Changing a minibinder against a Myxococcia deaminase-reductase domain

The surface covered by this 80-residue minibinder was a helix and its neighbouring loops, with a mix of charged, polar and hydrophobic side chains. It belonged to a bacterial bifunctional deaminase-reductase C-terminal domain-containing protein from Myxococcia. All structures here were predicted, and the binding outcomes were computed from them rather than measured.

Target sequence: MAASLVELSDAASVDRAARALFGSPLDTRPAVSHSTAVWRAAEDEPVTSIRINEYSPKSDLDFLALHMARARADGIIITGKILREEPTLTYDLRADPRWGDALMEWRERGWGLCDPPWLLILTSGRDLDFGHPIFHGWVRPVIFTTDRAATRKLAAAPCPVISDAAPDIRRAIQHLQVARECECVSIETGASTARTLYESPMVVRELLASVYLEPELDERAQGAPLVKLSEARRMFRSETSATHREKGQHWSFHRLRR

Starting binder: MSLVQRVLKEFKKEVLEQTGEIVPNETLYLVVELIWATGDFIEAGGGSAEDAFQKFKKEFPELTEDIVNLVVDTVYEFFN

Computed backbone of the complex, before any changes:
């Protein structure tokens, strides 16, 4: 019986799956990689991020693609919004038995990454619960926030709290690169936060885009616009992709590299 | 090693050797921005390292000209 693309046994199977998924291997660790699931209403419109909720299309392939990006990363950036929306989220690569051990092997043996990644939480500090599993699990959290929030709201944080006068995604990346010496930062924020990364100077070296190809997307699953694919293609020097059908729905998985 | 990390490593090494000082993080944040700006300039066909230096010494006034020159030269050396 042929194993499905998401049932992975070792580092070699991860390499084969990445090649099948993206049309090329994930054979480098770019300085900044953006992972996002997107949809567009028309070919000439900006792609819209797909929200994570009950109305969004579900794809095991998209979920695997996201975990491959995490497995290569020394640092991962999320917003405080995701913690409020997903109170049980752990970021532990081993949580999914279909690929967890294989991804850990790929990370450790393939890339020499023996430490968990930093998980940078870009936040205003509003309603942040230090009981959240990410503060007590595998990843190394760090809070990146305003001077005011660092002083007034987050004194009891069980992790480093970095204050910044005007925190944004670019400064968050700079912190990981400078203070945490991250070689590969994976951006997992929504489009509204990530959009400035596509302006000059462009810091995104890789875009891993999971493109939902169906003509309709529930309005409640539609997030913020990010970029037109034609513009993204001009910003990046190469593109590979592969199209897949999963549970009657069509997706393409793109690796754009600069 | 990424372009950013290669340039940061060399930059910190050169500053430490020349001055004995540890570069503050706020300065390094500006250096990272300069690394990206210089990379964009090269990719756009913008010119030589001297052209980049003349442009960016004006755009990064918080950095000394010596720092701008060192970072730009290092980016040109490592850029590919």
């Amino acid at each position: 019986m042929a194993a499905s693309l998401v049932e992975l046994s070792d580092a070699a199977s991860v390499d084969r799956a990445a090649r099948a998924l993206f049309g090329s291997p994930l054979d480098t660790r770019p300085a900044v990689s953006h992972s996002t699931a997107v949809w567009r209403a028309a070919e000439d419109e900006p792609v819209t991020s797909i929200r994570i909720n009950e109305y969004s299309p579900k794809s095991d392939l998209d979920f695997l693609a996201l975990h491959m990006a995490r497995a290569r990363a020394d640092g991962i950036i999320i917003t405080g919004k995701i913690l409020r929306e997903e109170p049980t989220l752990t970021y532990d690569l081993r949580a999914d038995p279909r690929w967890g051990d294989a991804l850990m092997e790929w990370r450790e043996r393939g890339w020499g990454l023996c430490d968990p990644p930093w998980l940078l939480i870009l936040t205003s500090g509003r309603d942040l619960d230090f009981g959240h599993p990410i503060f007590h699990g595998w990843v190394r959290p760090v809070i990146f926030t305003t001077d005011r929030a660092a002083t007034r709201k987050l004194a009891a944080a069980p992790c480093p709290v970095i204050s910044d006068a005007a925190p944004d995604i670019r400064r968050a990346i700079q912190h990981l690169q400078v203070a945490r010496e991250c070689e590969c930062v994976s951006i997992e924020t929504g489009a509204s936060t990530a959009r400035t990364l596509y302006e000059s100077p462009m810091v995104v070296r890789e875009l891993l885009a999971s493109v939902y190809l169906e003509p309709e997307l529930d309005e409640r699953a539609q997030g913020a616009p990010l970029v037109k694919l034609s513009e993204a293609r001009r910003m990046f020097r190469s593109e590979t992709s592969a199209t897949h059908r999963e549970k009657g729905q069509h997706w393409s998985f793109h690796r754009l590299r600069r | 090693m990424s372009l950013v990390q290669r340039v940061l490593k060399e930059f910190k090494k050169e500053v430490l050797e020349q001055t004995g000082e540890i570069v503050p993080n706020e300065t390094l944040y500006l250096v990272v921005e300069l690394i990206w700006a210089t990379g964009d300039f090269i990719e756009a066909g913008g010119g030589s390292a001297e052209d980049a230096f003349q442009k960016f010494k004006k755009e990064f006034p918080e950095l000394t000209e010596d720092i701008v020159n060192l970072v730009v030269d290092t980016v040109y050396e490592f850029f590919n």

The first candidate made the change E33S in the binder's second helix. The starting design could not be placed reliably on the target, so the glutamate had no contacts to report. After E33S, the binder was predicted to hold on far more tightly, and this became the working design. The serine hydrogen-bonded to target Q174. A small hydroxyl probably suited a close approach to the target helix better than a long, charged side chain.

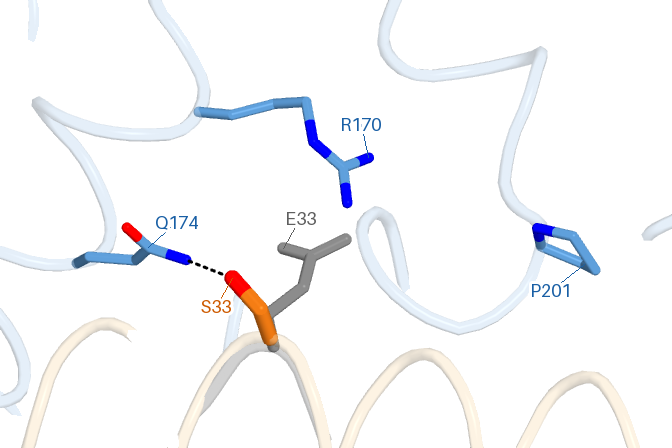
E33S near target R170, Q174 and P201, with the old side chain gray, the new one orange and target residues blue. In every panel, a dashed line is a polar contact in that particular model; a bond that most other predictions lack is treated as absent in the text.

Next came E21I+F79Y, both in binder loops. E21 had no lasting contact, and F79 only grazed target M202. The variant showed improved predicted binding and was carried forward. Neither new residue touched the target steadily, so the contacts did not explain the gain, and neither change could be credited alone.

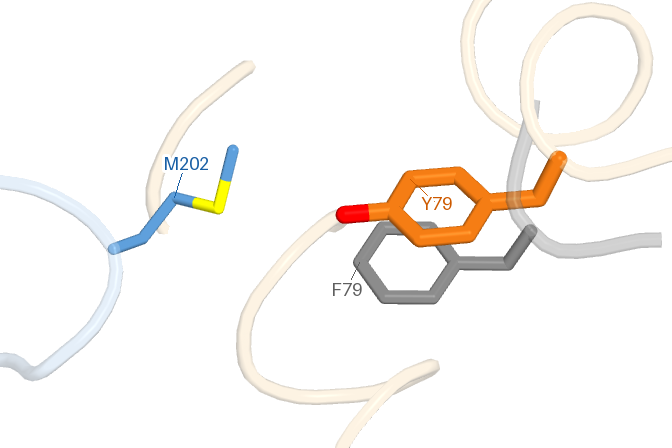
F79Y with target M202.

I21E+S33D restored the loop glutamate, where isoleucine had made no steady contact, and replaced the serine bonded to target Q174. The computed verdict was much worse, and the candidate was dropped. It had no dependable docking position. Since E21 had been tolerated alongside S33, suspicion fell on the aspartate, which brought a charge and could not donate a hydrogen bond as serine could.

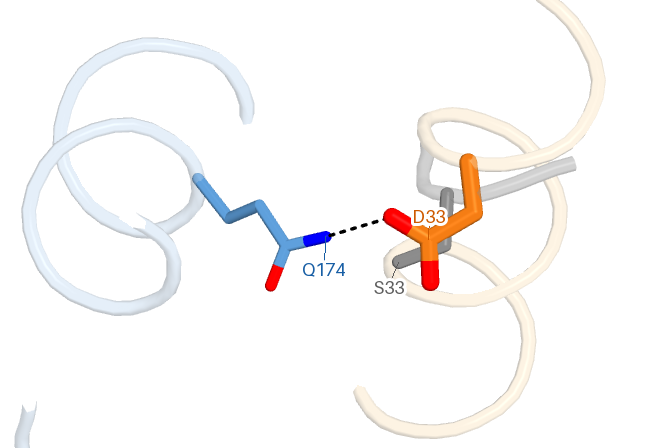
S33D with target Q174.

N25E+L30K altered the binder's second helix, where N25 brushed target V178 and L30 had no regular partner. With these changes the binder was expected to grip more tightly, and it became the working design. E25 lightly touched target V178 and A179, while K30 stayed clear. Such marginal contacts hardly accounted for the gain, though both new residues generally suit an exposed helix.

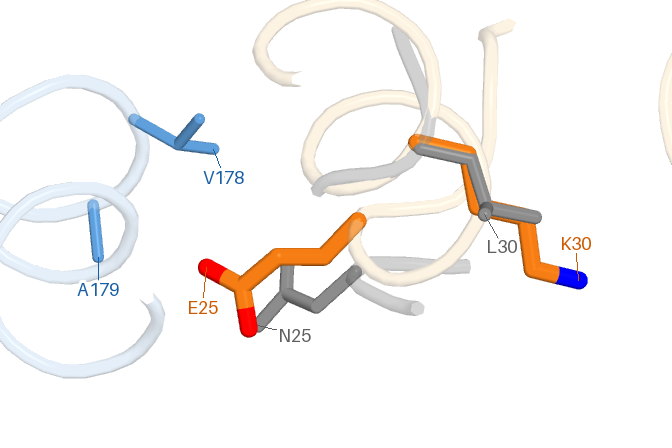
N25E+L30K with target V178 and A179.

L70A+T74I lay in the binder's fourth helix, where neither original residue engaged the target. The variant showed greatly reduced binding in the model and was set aside. The new residues made no steady contact either. Disturbed packing within the binder was a possible cause, but the interface offered no explanation.

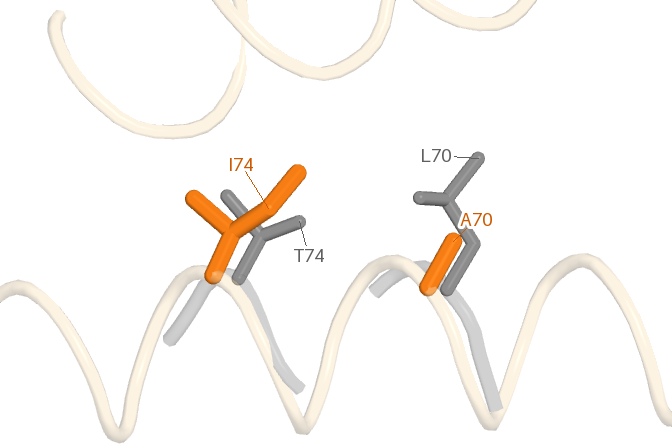
L70A+T74I, with no target residue close enough to draw.

L8D+E25D changed two binder residues at the fringe of the interface: L8 skimmed target Q177 and V178, and E25 skimmed V178 and A179. The predicted verdict was a large loss, and the working design stayed. The binder no longer settled into a clear position. Aspartate is a poor helix former, and at position 8 it put a charge near a valine, so either change could have hurt.

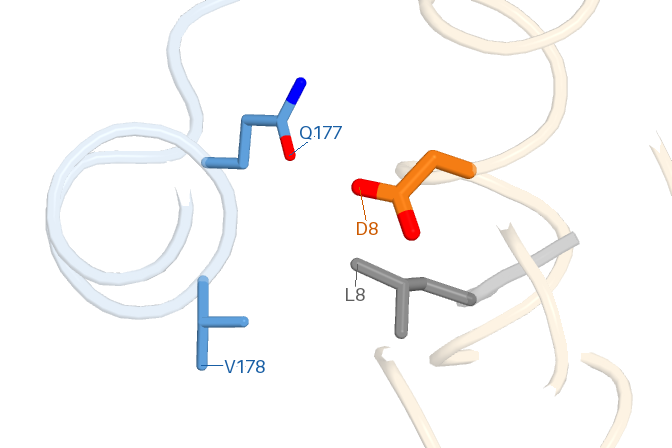
L8D, laid onto the earlier design's pose, with target Q177 and V178.

Q5L+W36Q replaced two well-connected binder residues. Q5 hydrogen-bonded to the backbone of target Q177 and C182 and lay against E181 and E183. W36 rested on target R170, I173, Q174, P201 and V203. After these changes the modelled hold was far looser, and they were discarded. No trustworthy complex emerged. Leucine could not make the glutamine's hydrogen bonds, and glutamine lacked the tryptophan's broad nonpolar face, so both were plausible causes.

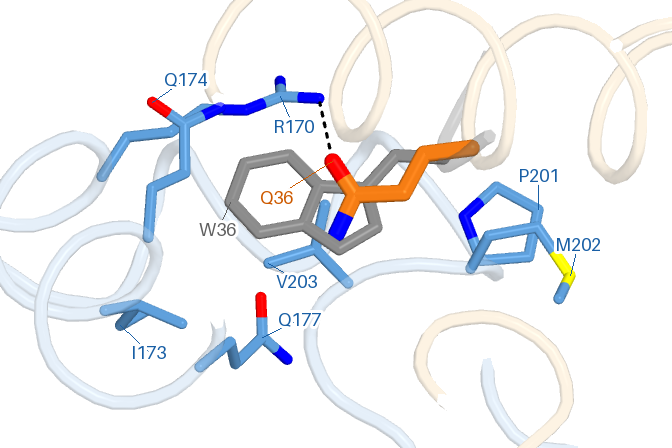
W36Q with target residues including R170, I173, Q174, P201 and V203.

In M1V+Y29A, the binder's M1 had leaned on target E183. Y29 had stretched along target R171, Q174, H175 and V178, hydrogen-bonding to H175 and, through its backbone, to Q174. The variant showed sharply reduced predicted binding and was not kept. Its placement became uncertain. Alanine probably left too little side chain against the target helix, although M1V might have contributed.

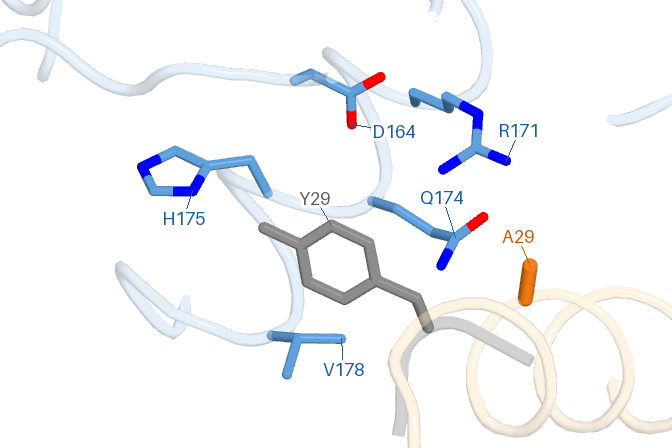
Y29A with target D164, R171, Q174, H175 and V178.

V4L+E26D changed binder V4, which sat against target Q177, and binder E26, which formed a salt bridge with target R171. The computed verdict was much worse, so the working design stood. Again the binder could not be docked with confidence. Both changes preserved the chemistry but altered the length: leucine may have crowded Q177, or aspartate may have fallen short of R171.

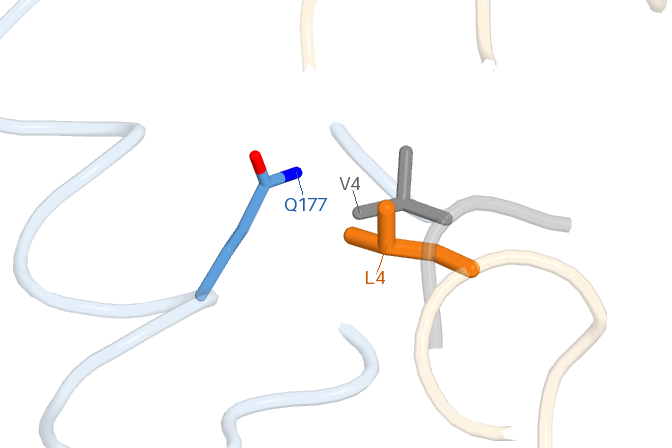
V4L with target Q177.

W36F+D40A took away the binder's tryptophan, which spanned the patch around target I173, P201 and V203, and its aspartate, which touched P201 and paired with R258. The binder was then predicted to hold far more loosely, and the candidate was rejected. F36 kept only target V203, A40 scarcely reached R258, and binder S2 lost its hydrogen bonds to target E183. The smaller ring and the missing charge could each have weakened the fit.

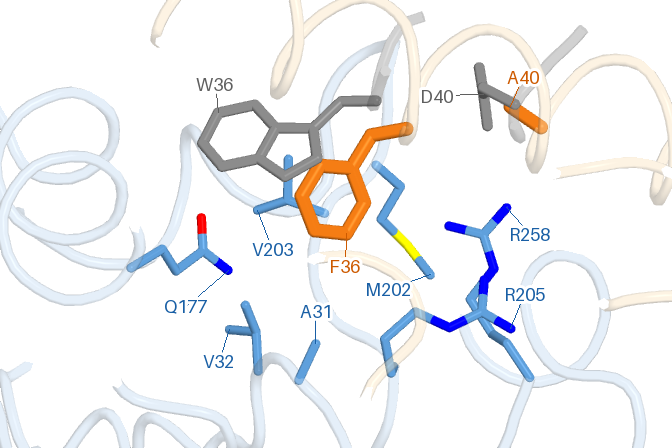
W36F+D40A with target residues including M202, V203, R205 and R258.

E10K+N69R placed positive charges in the binder's first and fourth helices, at positions without steady target contact. The variant showed improved computed binding and became the working design. Neither new side chain engaged the target, but binder D40 gained a hydrogen bond to target S200. Any benefit was presumably indirect, perhaps through overall charge or a small shift in seating.

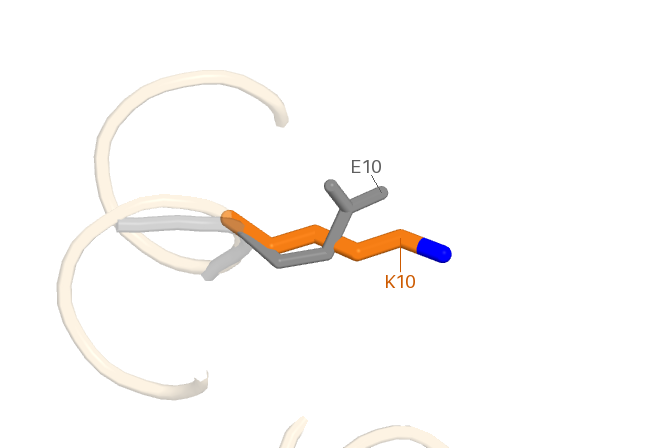
E10K, with no target residue near enough to draw.

E26R, on its own, reversed the charge of the binder residue paired with target R171. The predicted verdict was far worse, and the glutamate was retained. R26 found no steady partner, and binder D40 lost its bond to target S200, although binder L8 settled against target V178. Trading a salt bridge for like charges was the likely cause.

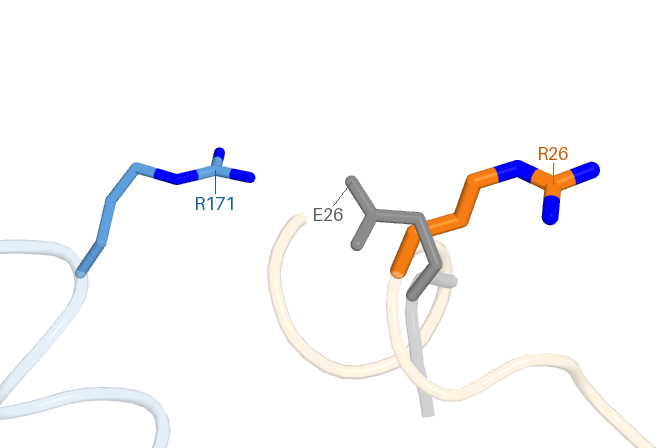
E26R with target R171.

L8F, also alone, enlarged the binder leucine that grazed target Q177 and V178. After this change the modelled grip was much looser, and the leucine stayed. The ring made fuller contact with V178, but binder S2 lost its hydrogen bonds to target E183. The extra bulk may have nudged the start of the binder out of place, costing more than the new contact gave.

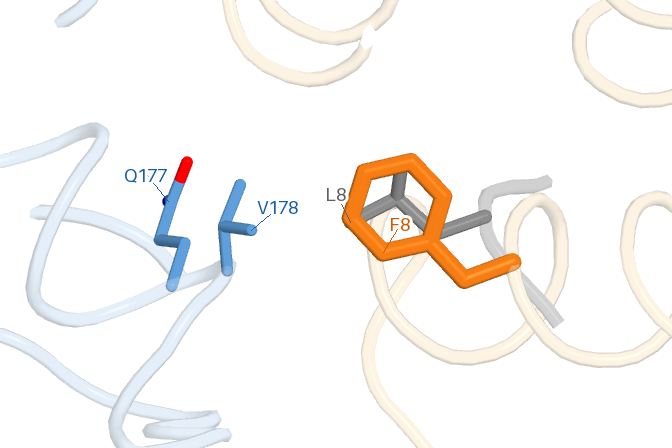
L8F with target Q177 and V178.

S33E+Y79F returned two binder positions to their starting residues. S33 had been bonded to target Q174, and Y79 by now brushed target R205. The variant showed reduced predicted binding and was dropped. E33 only skimmed Q174 and F79 had no steady contact, while binder Q5 gained contact with target C182. The lost serine bond probably mattered, though the milder penalty suggested that this background tolerated glutamate better than the starting design had.

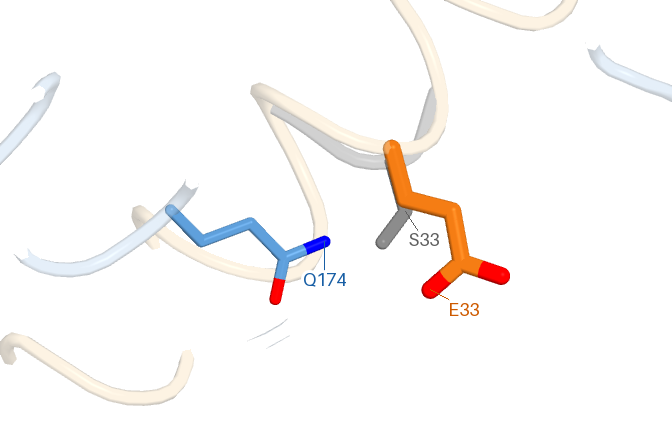
S33E with target Q174.

Q5M+E26R replaced the binder glutamine bonded to the backbone of target Q177 and C182, together with the glutamate paired with target R171. The computed verdict was much worse, and neither was adopted. M5 still lay against target E181 and E183 but made no hydrogen bonds, R26 had no partner, and binder S2 lost a hydrogen bond to E183. Because E26R alone had been heavily penalized, the methionine's share was unclear.

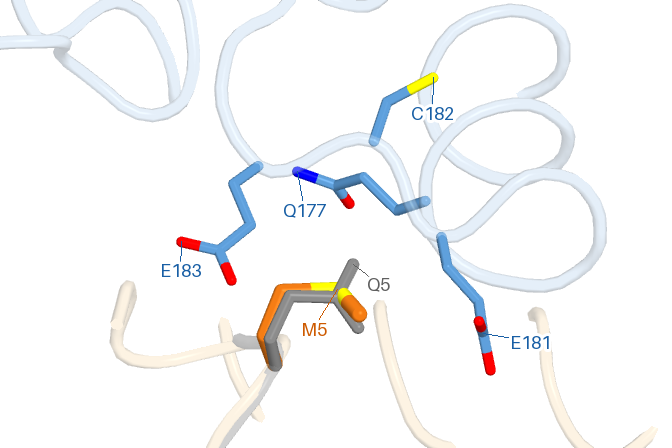
Q5M with target Q177, E181, C182 and E183.

M1Y+Y29T changed the binder methionine beside target E183 and the tyrosine lying along target R171, Q174, H175 and V178. The binder was predicted to hold about as tightly as the working design, which stayed in place. Y1 still touched E183, while T29 kept only Q174. Elsewhere, binder K12 paired with target E181, binder E25 rested against target V178, and binder E43 lost its salt bridge with target R258 but gained one with R237. These adjustments may have offset the missing ring, so tyrosine was not indispensable at position 29.

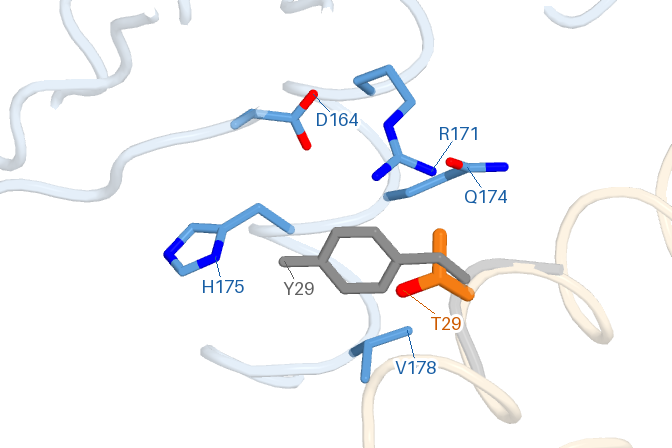
Y29T with target D164, R171, Q174, H175 and V178.

The best design overall was therefore the one reached at E10K+N69R, carrying E10K+E21I+N25E+L30K+E33S+N69R+F79Y. It had a confidently modelled interface and far better predicted binding than the start.

Final binder: MSLVQRVLKKFKKEVLEQTGIIVPEETLYKVVSLIWATGDFIEAGGGSAEDAFQKFKKEFPELTEDIVRLVVDTVYEFYN

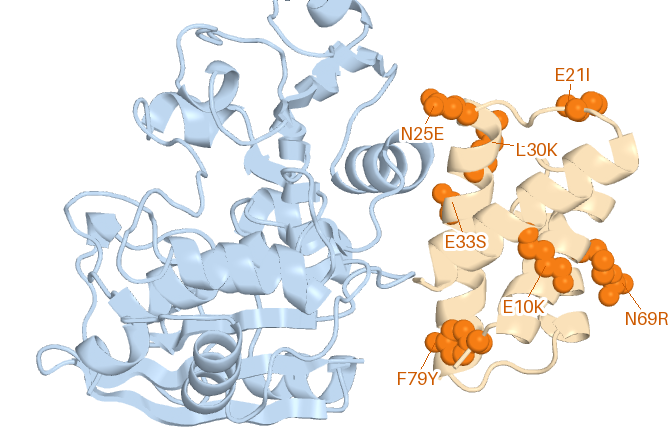
The final complex, with the target pale blue, the binder pale orange and side chains that differ from the start as orange spheres.

The predictions favored a binder whose second helix lay along the target's R170 to A179 helix. The clearest preferences, each seen in a single change, were for a small hydroxyl at binder position 33, bonding to target Q174, and a glutamate at 26, facing target R171. Tryptophan at binder position 36 covered the patch around target I173, P201 and V203, though its replacements were only tested in pairs. Binder L28, Y29 and V32 added packing along the target helix, with threonine tolerated at 29 alongside M1Y.

Polar contacts secured the edges. Binder D40 and E43 supplied negative charge to target R258, with D40 also bonding to S200 and E43 pairing with R205. On the other side, binder S2 bonded to target E183, V4 sat against Q177, and Q5 offered an amide to the backbone of Q177 and C182.

The predictions argued against an acid at binder position 33, a positive charge at 26 and an aromatic ring at 8. Less certainly, they disfavored shrinking W36, removing the charge of D40 or the amide of Q5, and cutting Y29 back to alanine. Changes away from the interface also moved predicted binding in both directions, so those positions could not be treated as neutral.